# Side-chain swaps in a minibinder for a putative zinc protease

The target was the putative ATP-dependent zinc protease domain-containing protein from Desulfuromonadia.

Target sequence: MKKNKNSLLVDVGWCEWVSFPALKIPAIEAEIINEARQSILYIFDYSTFKEGEDLMISFGVHPIQKTDEVEVYSVVPVTTRRLLNIPDGGREWCYVIETEMRIGSMKKNIELTLVKHDSTLFRLQLAPKTIKSLVRLNPQKSYLTGQILNNYIPSIACNEV

Starting binder, a 63-residue minibinder: QKKKRPYIFMFRDFDKDFDDDEVLSYMILFFEAFLKDVDIDEKTEKKIDEKIKKLKKKKKKRQ

Every structure and effect reported here came from computational prediction rather than measurement.

## 1. L29M and D37E

In the model, L29M with D37E appeared to leave the binder no better or worse at binding the target. Both were conservative swaps in the first helix, keeping one side chain hydrophobic and the other acidic. Neither the starting binder nor this candidate could be placed reliably on the target, so the start remained the working design.

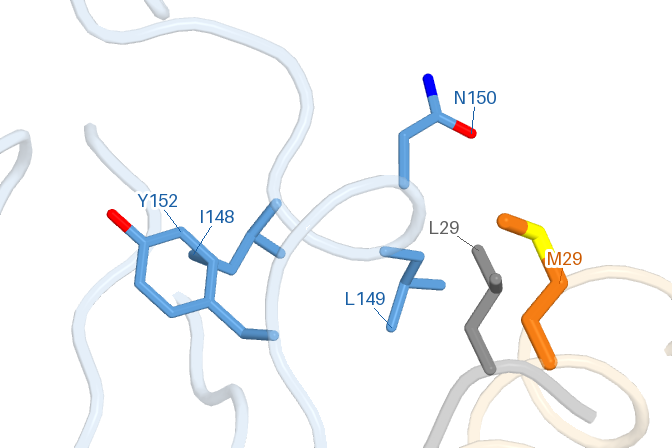
Binder swap L29M with target I148, L149, N150 and Y152, showing the old side chain in gray, the new one in orange and target residues in blue. Only one of the repeated predictions is pictured each time, with dashes for its possible hydrogen bonds; the discussion ignores those that don't recur across predictions.

## 2. D19Y

The D19Y variant was predicted to be better able to bind the target, and it became the working design. The binder now had a credible pose, in which loop residue Y19 packed against target E69 and hydrogen-bonded to it. An aspartate would probably be repelled by that glutamate, whereas tyrosine offers a ring to rest on its carbon chain and a hydroxyl that can donate a hydrogen bond.

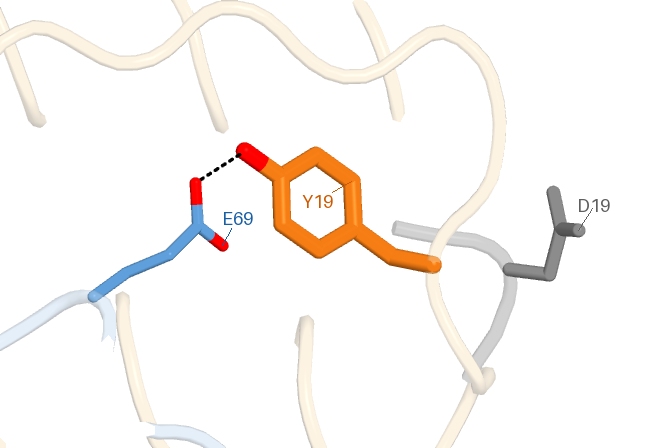
Binder swap D19Y with target E69.

## 3. R12K

Carrying R12K, the binder was unchanged in predicted binding relative to the working design. In this binder loop, arginine had formed salt bridges with target D68 and E71. Lysine kept the D68 bridge and a backbone hydrogen bond to target E69, and traded the E71 bridge for packing on E69. Either positive side chain seemed to suit this acidic patch, and R12 stayed.

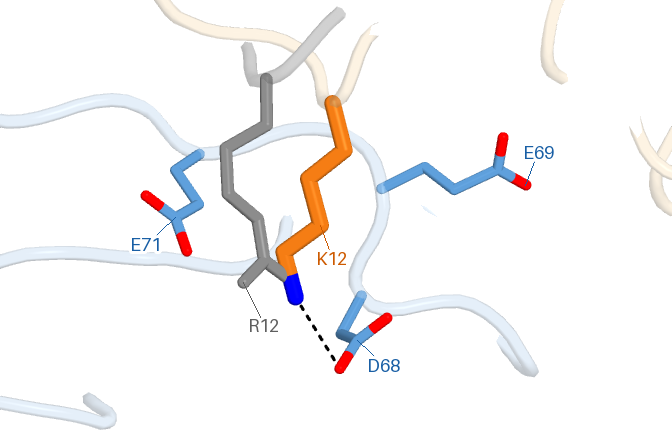
Binder swap R12K with target D68, E69 and E71.

## 4. S25D and Q63S

S25D with Q63S appeared to make modelled binding neither better nor worse, and the pair was set aside. In the first helix, S25 had rested against target I156, a contact the aspartate did not keep. The binder's terminal residue made no lasting contact in either form. Binder F11 gained packing on target V70, possibly offsetting a minor loss.

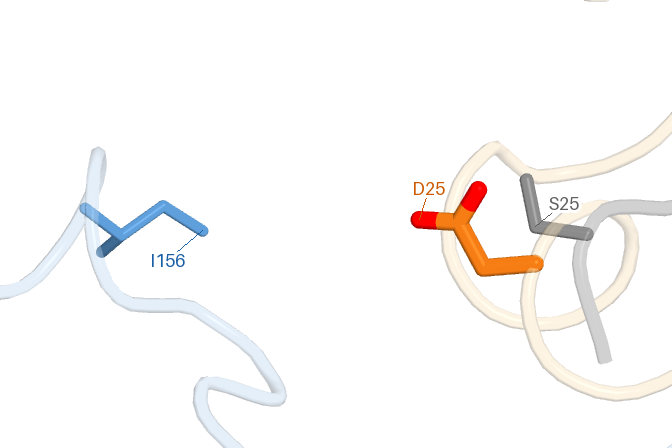
Binder swap S25D with target I156.

## 5. F14V and Y19W

The variant with F14V and Y19W was expected to be less able to bind the target, and it was dropped. Binder loop residues F14 and Y19 had both packed on target E69, and without them no dependable pose emerged. Valine offers less surface than phenylalanine, while tryptophan is bulkier than tyrosine and lacks its hydroxyl. Either swap could have been responsible.

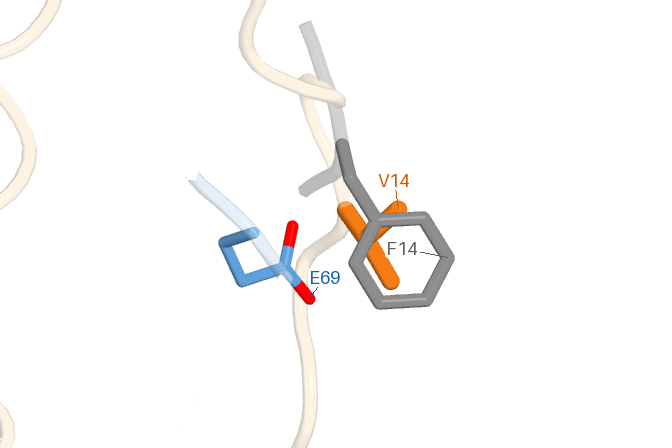
Binder swap F14V with target E69.

## 6. F11Y and F30T

Carrying F11Y and F30T, the binder was severely impaired in predicted binding and was discarded. Its placement on the target became uncertain. F30, in the first helix, had packed against target P26, P63, I64 and V70, while strand residue F11 had only grazed target E69, V70 and E71. A small, polar threonine probably could not cover the hydrophobic patch under F30, although the new hydroxyl at position 11 may also have mattered.

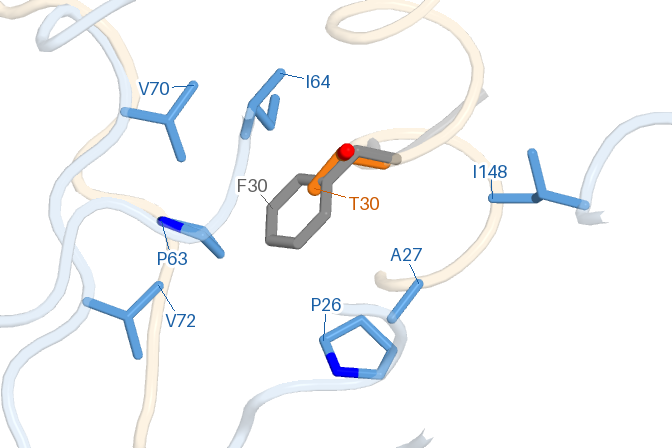
Binder swap F30T, laid onto the earlier design's pose, with target residues including P26, P63, I64 and V70.

## 7. E22P

In the model, E22P appeared to leave the binder worse at binding the target, so E22 was retained. This glutamate in the first helix had formed a salt bridge with target K66, and the proline variant had no reliable pose. Proline removes both the charge and a backbone hydrogen-bond donor, so the cost may have come from the lost ion pair, a disturbed helix or both.

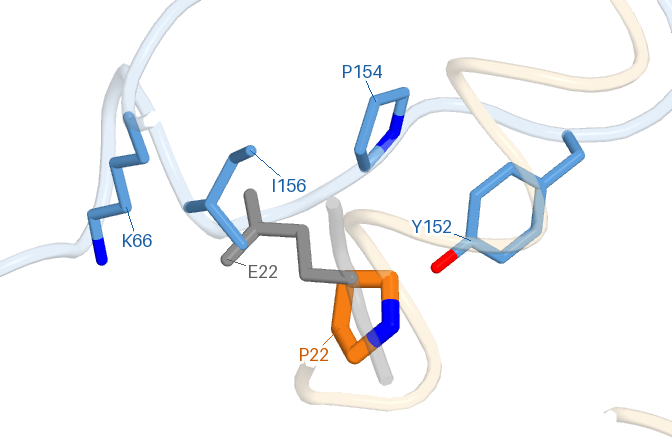
Binder swap E22P with target K66, Y152, P154 and I156.

## 8. P6A and F31I

The variant with P6A and F31I was predicted to be far less able to bind, and it was not kept. Binder loop residue P6 had only brushed target V75, whereas F31 in the first helix had packed on target V70. The candidate could not be positioned with confidence. Isoleucine may have failed to replace the ring's packing, or losing proline may have loosened the loop.

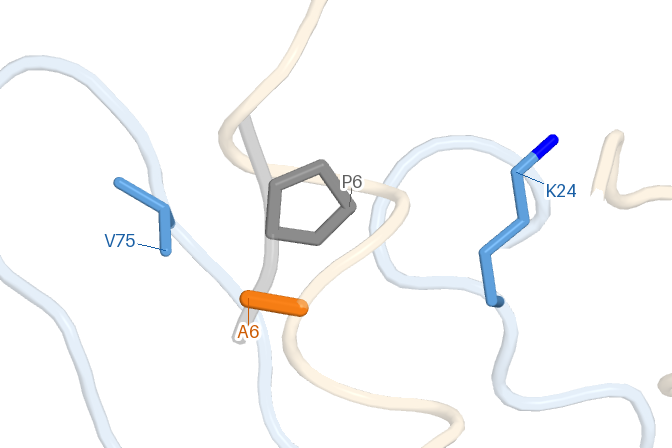
Binder swap P6A with target K24 and V75.

## 9. Y7L and L29Q

With Y7L and L29Q, the binder was essentially unchanged in computed binding, and the working design stood. Binder loop residue 7 exchanged glancing contacts with target Y73 and V75 for packing on target K24. Helix residue 29 moved from target I148 to L149, and binder F11 gained packing on target V70. The tolerance of glutamine suggested that position 29 did not strictly need a hydrophobic side chain.

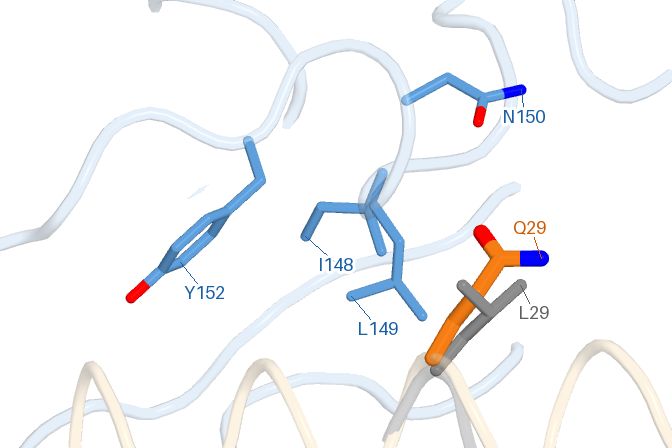
Binder swap L29Q with target I148, L149, N150 and Y152.

## 10. L29W

L29W appeared to make the binder worse at binding in the model, and it was rejected. Leucine had packed on target I148, and tryptophan reached target A27 and I156 as well. However, binder V38 lost its contact with target P26. The bulky ring may have altered how the helix sat, a problem that slimmer side chains would avoid.

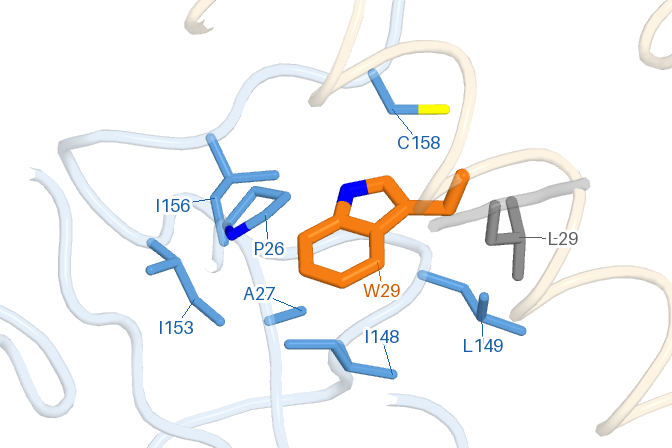
Binder swap L29W with target residues including P26, A27, I148 and I156.

## 11. I8E and A33L

The variant with I8E and A33L was predicted to be about as able to bind as the working design, and it was not adopted. Binder loop residue 8 lost a faint contact with target Y73. In the first helix, leucine kept alanine's packing on target P26 and touched I148 instead of Y152. Binder F11 again gained packing on target V70, but the rearrangements brought no clear benefit.

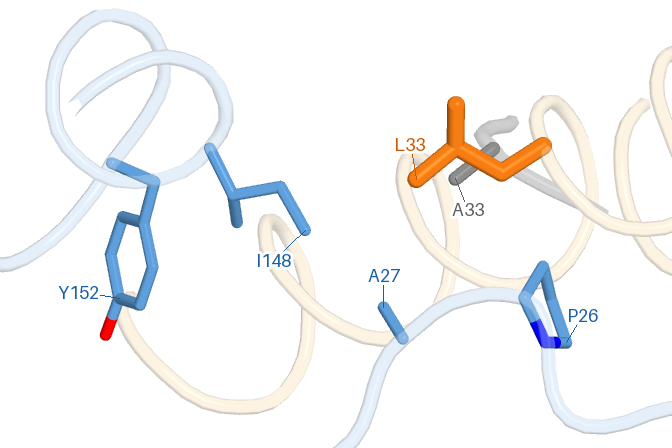
Binder swap A33L with target P26, A27, I148 and Y152.

## 12. K59L

Carrying K59L, the binder was unchanged in expected binding, and K59 stayed. This position in the second helix had no persistent target contact as either residue. The pose nevertheless shifted, with binder F11 packing on target V70 and binder Y19 gaining packing and a hydrogen bond with target T67. Local contacts did not explain the movement.

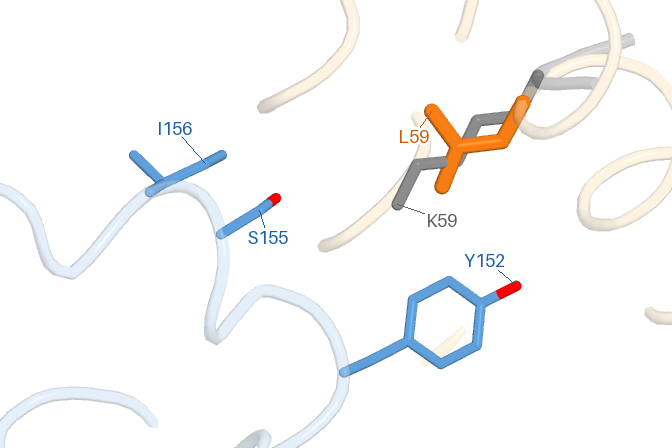
Binder swap K59L with target Y152, S155 and I156.

## 13. Y19P

In the model, Y19P appeared to leave the binder worse at binding, so tyrosine was kept. Its hydrogen bond and packing with target E69 disappeared, proline found no steady partner, and the pose moved. Proline, like the original aspartate, is uncharged or negative rather than a side-chain hydrogen-bond donor. This suggested that tyrosine contributed through its own contacts, beyond removing a negative charge, although proline may also have reshaped the loop.

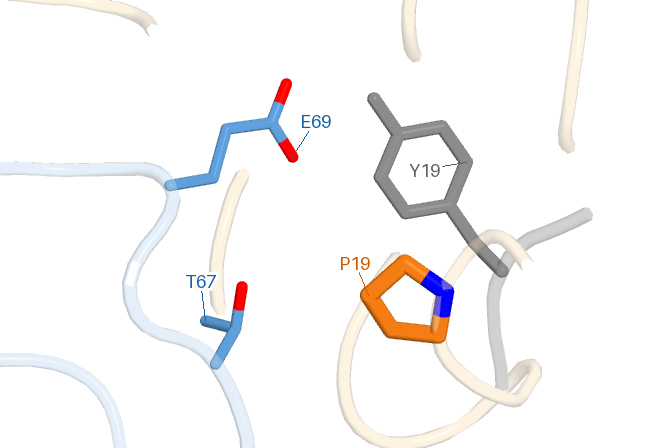
Binder swap Y19P with target T67 and E69.

## 14. M10R and A33S

The variant with M10R and A33S was computed to be about equally able to bind, and it was passed over. In the binder's strand, arginine preserved the backbone hydrogen bond to target E71 and added a salt bridge to it. Helix residue 33 kept target P26 but lost Y152. Binder F11 and Y26 gained packing on target V70 and E29, respectively. The new ion pair may have been worth little or been offset by the serine.

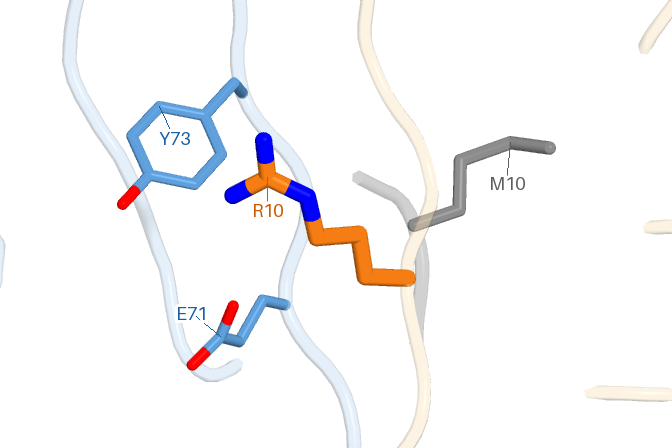
Binder swap M10R with target E71 and Y73.

## 15. M10K and Y26K

Carrying M10K and Y26K, the binder was improved in predicted binding and became the working design. K10 kept the backbone hydrogen bond to target E71 and packed on target Y73. In the first helix, Y26 had packed on target W17, whereas K26 formed a salt bridge with target E29. Binder L29 also gained packing on target Y152. The bridge was a plausible source of the gain, since a positive charge at position 10 had not helped in the previous pair, but neither lysine was tested alone.

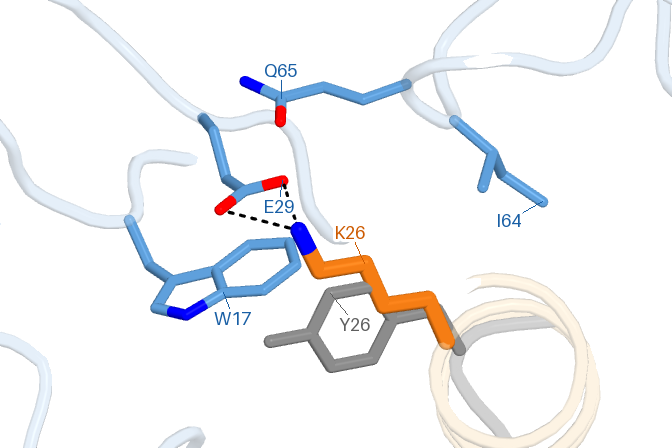
Binder swap Y26K with target W17, E29, I64 and Q65.

## 16. Y7K and F9I

In the model, Y7K with F9I appeared to leave the binder far better at binding, and both swaps entered the working design. Binder loop residue 7 gave up packing on target K24 and only skimmed target Y73, while binder I8 took over the K24 contact. Strand residue I9 packed on target V70 and V72, as phenylalanine had. Binder M27 and L29 lost contacts with target E69 and Y152, respectively.

These contacts did not explain so large a gain. Isoleucine favors strand conformations and may have steadied the pairing with the target, but its share could not be separated from that of lysine.

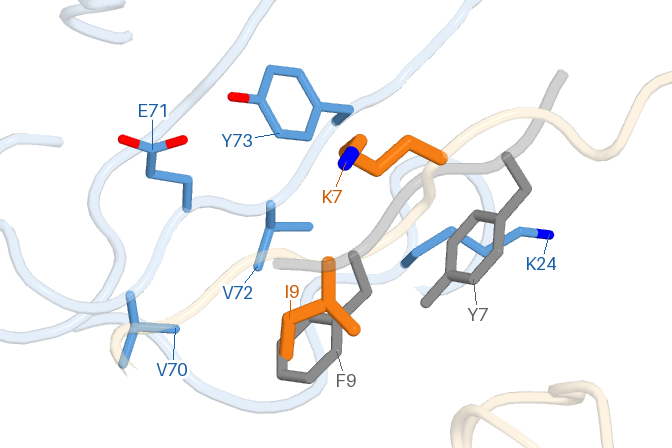
Binder swaps F9I and Y7K with target K24, V70, E71, V72 and Y73.

## 17. F30I and A33I

The variant with F30I and A33I was expected to be less able to bind, and it was not carried forward. F30 had spanned target P26, P63, I64, V70 and V72, but isoleucine kept only I64 and added W17. Residue 33 still packed on target P26. Binder I9 lost target V72 and binder V38 lost target P26, although binder K51 gained a salt bridge with target E69. As with threonine, a smaller side chain at position 30 probably left the patch underfilled, though two new branched residues may also have strained the helix.

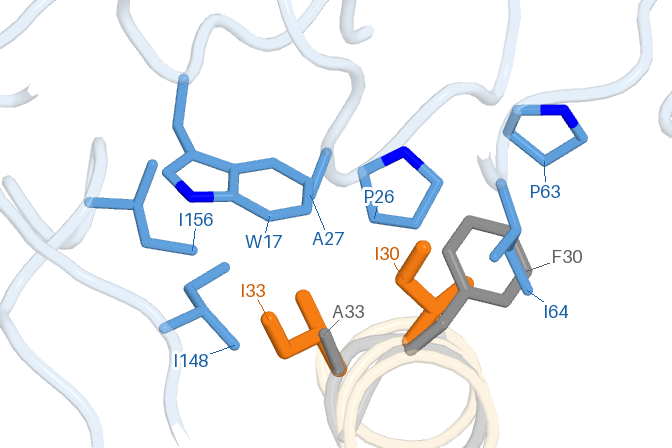
Binder swaps F30I and A33I with target residues including W17, P26, P63 and I64.

## What the predictions favored

The best design carried Y7K, F9I, M10K, D19Y and Y26K. It had a confidently modelled interface and was predicted to bind far better than the start.

Final binder: QKKKRPKIIKFRDFDKDFYDDEVLSKMILFFEAFLKDVDIDEKTEKKIDEKIKKLKKKKKKRQ

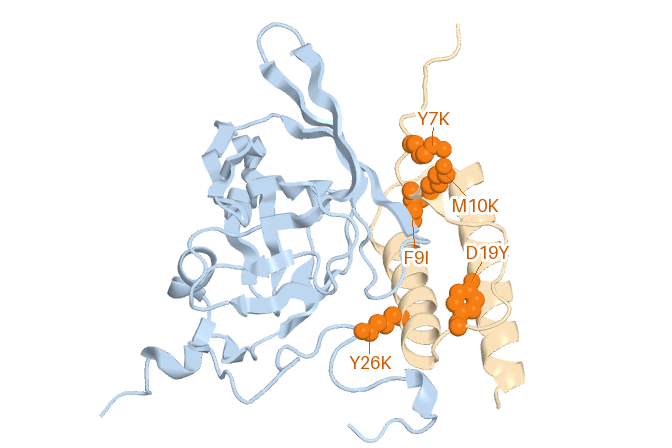
The whole final complex, with the target in pale blue, the binder in pale orange and side chains that differ from the start as orange spheres.

The predictions favored a binder that paired with the target's strand and covered the adjacent hydrophobic patch. Binder I8 and K10 made backbone hydrogen bonds to target Y73 and E71, while hydrophobic I9 and F11 packed on target V70. From the helix, the large ring of F30 occupied the middle of the patch, flanked by M27 on target I64, F31 on target V70, and A33, F34 and V38 on target P26.

Around this core, the model favored complementary polar groups: arginine or lysine at binder position 12 for target D68, tyrosine at 19 for target E69, glutamate at 22 for target K66, and lysine at 26 for target E29.

The swaps to avoid, on these predictions, were proline at binder position 19 or 22 and tryptophan at 29. Shrinking F14, F30 or F31 also looked unfavorable, though each was changed only alongside another residue. Extra contacts alone did not reliably improve predicted binding.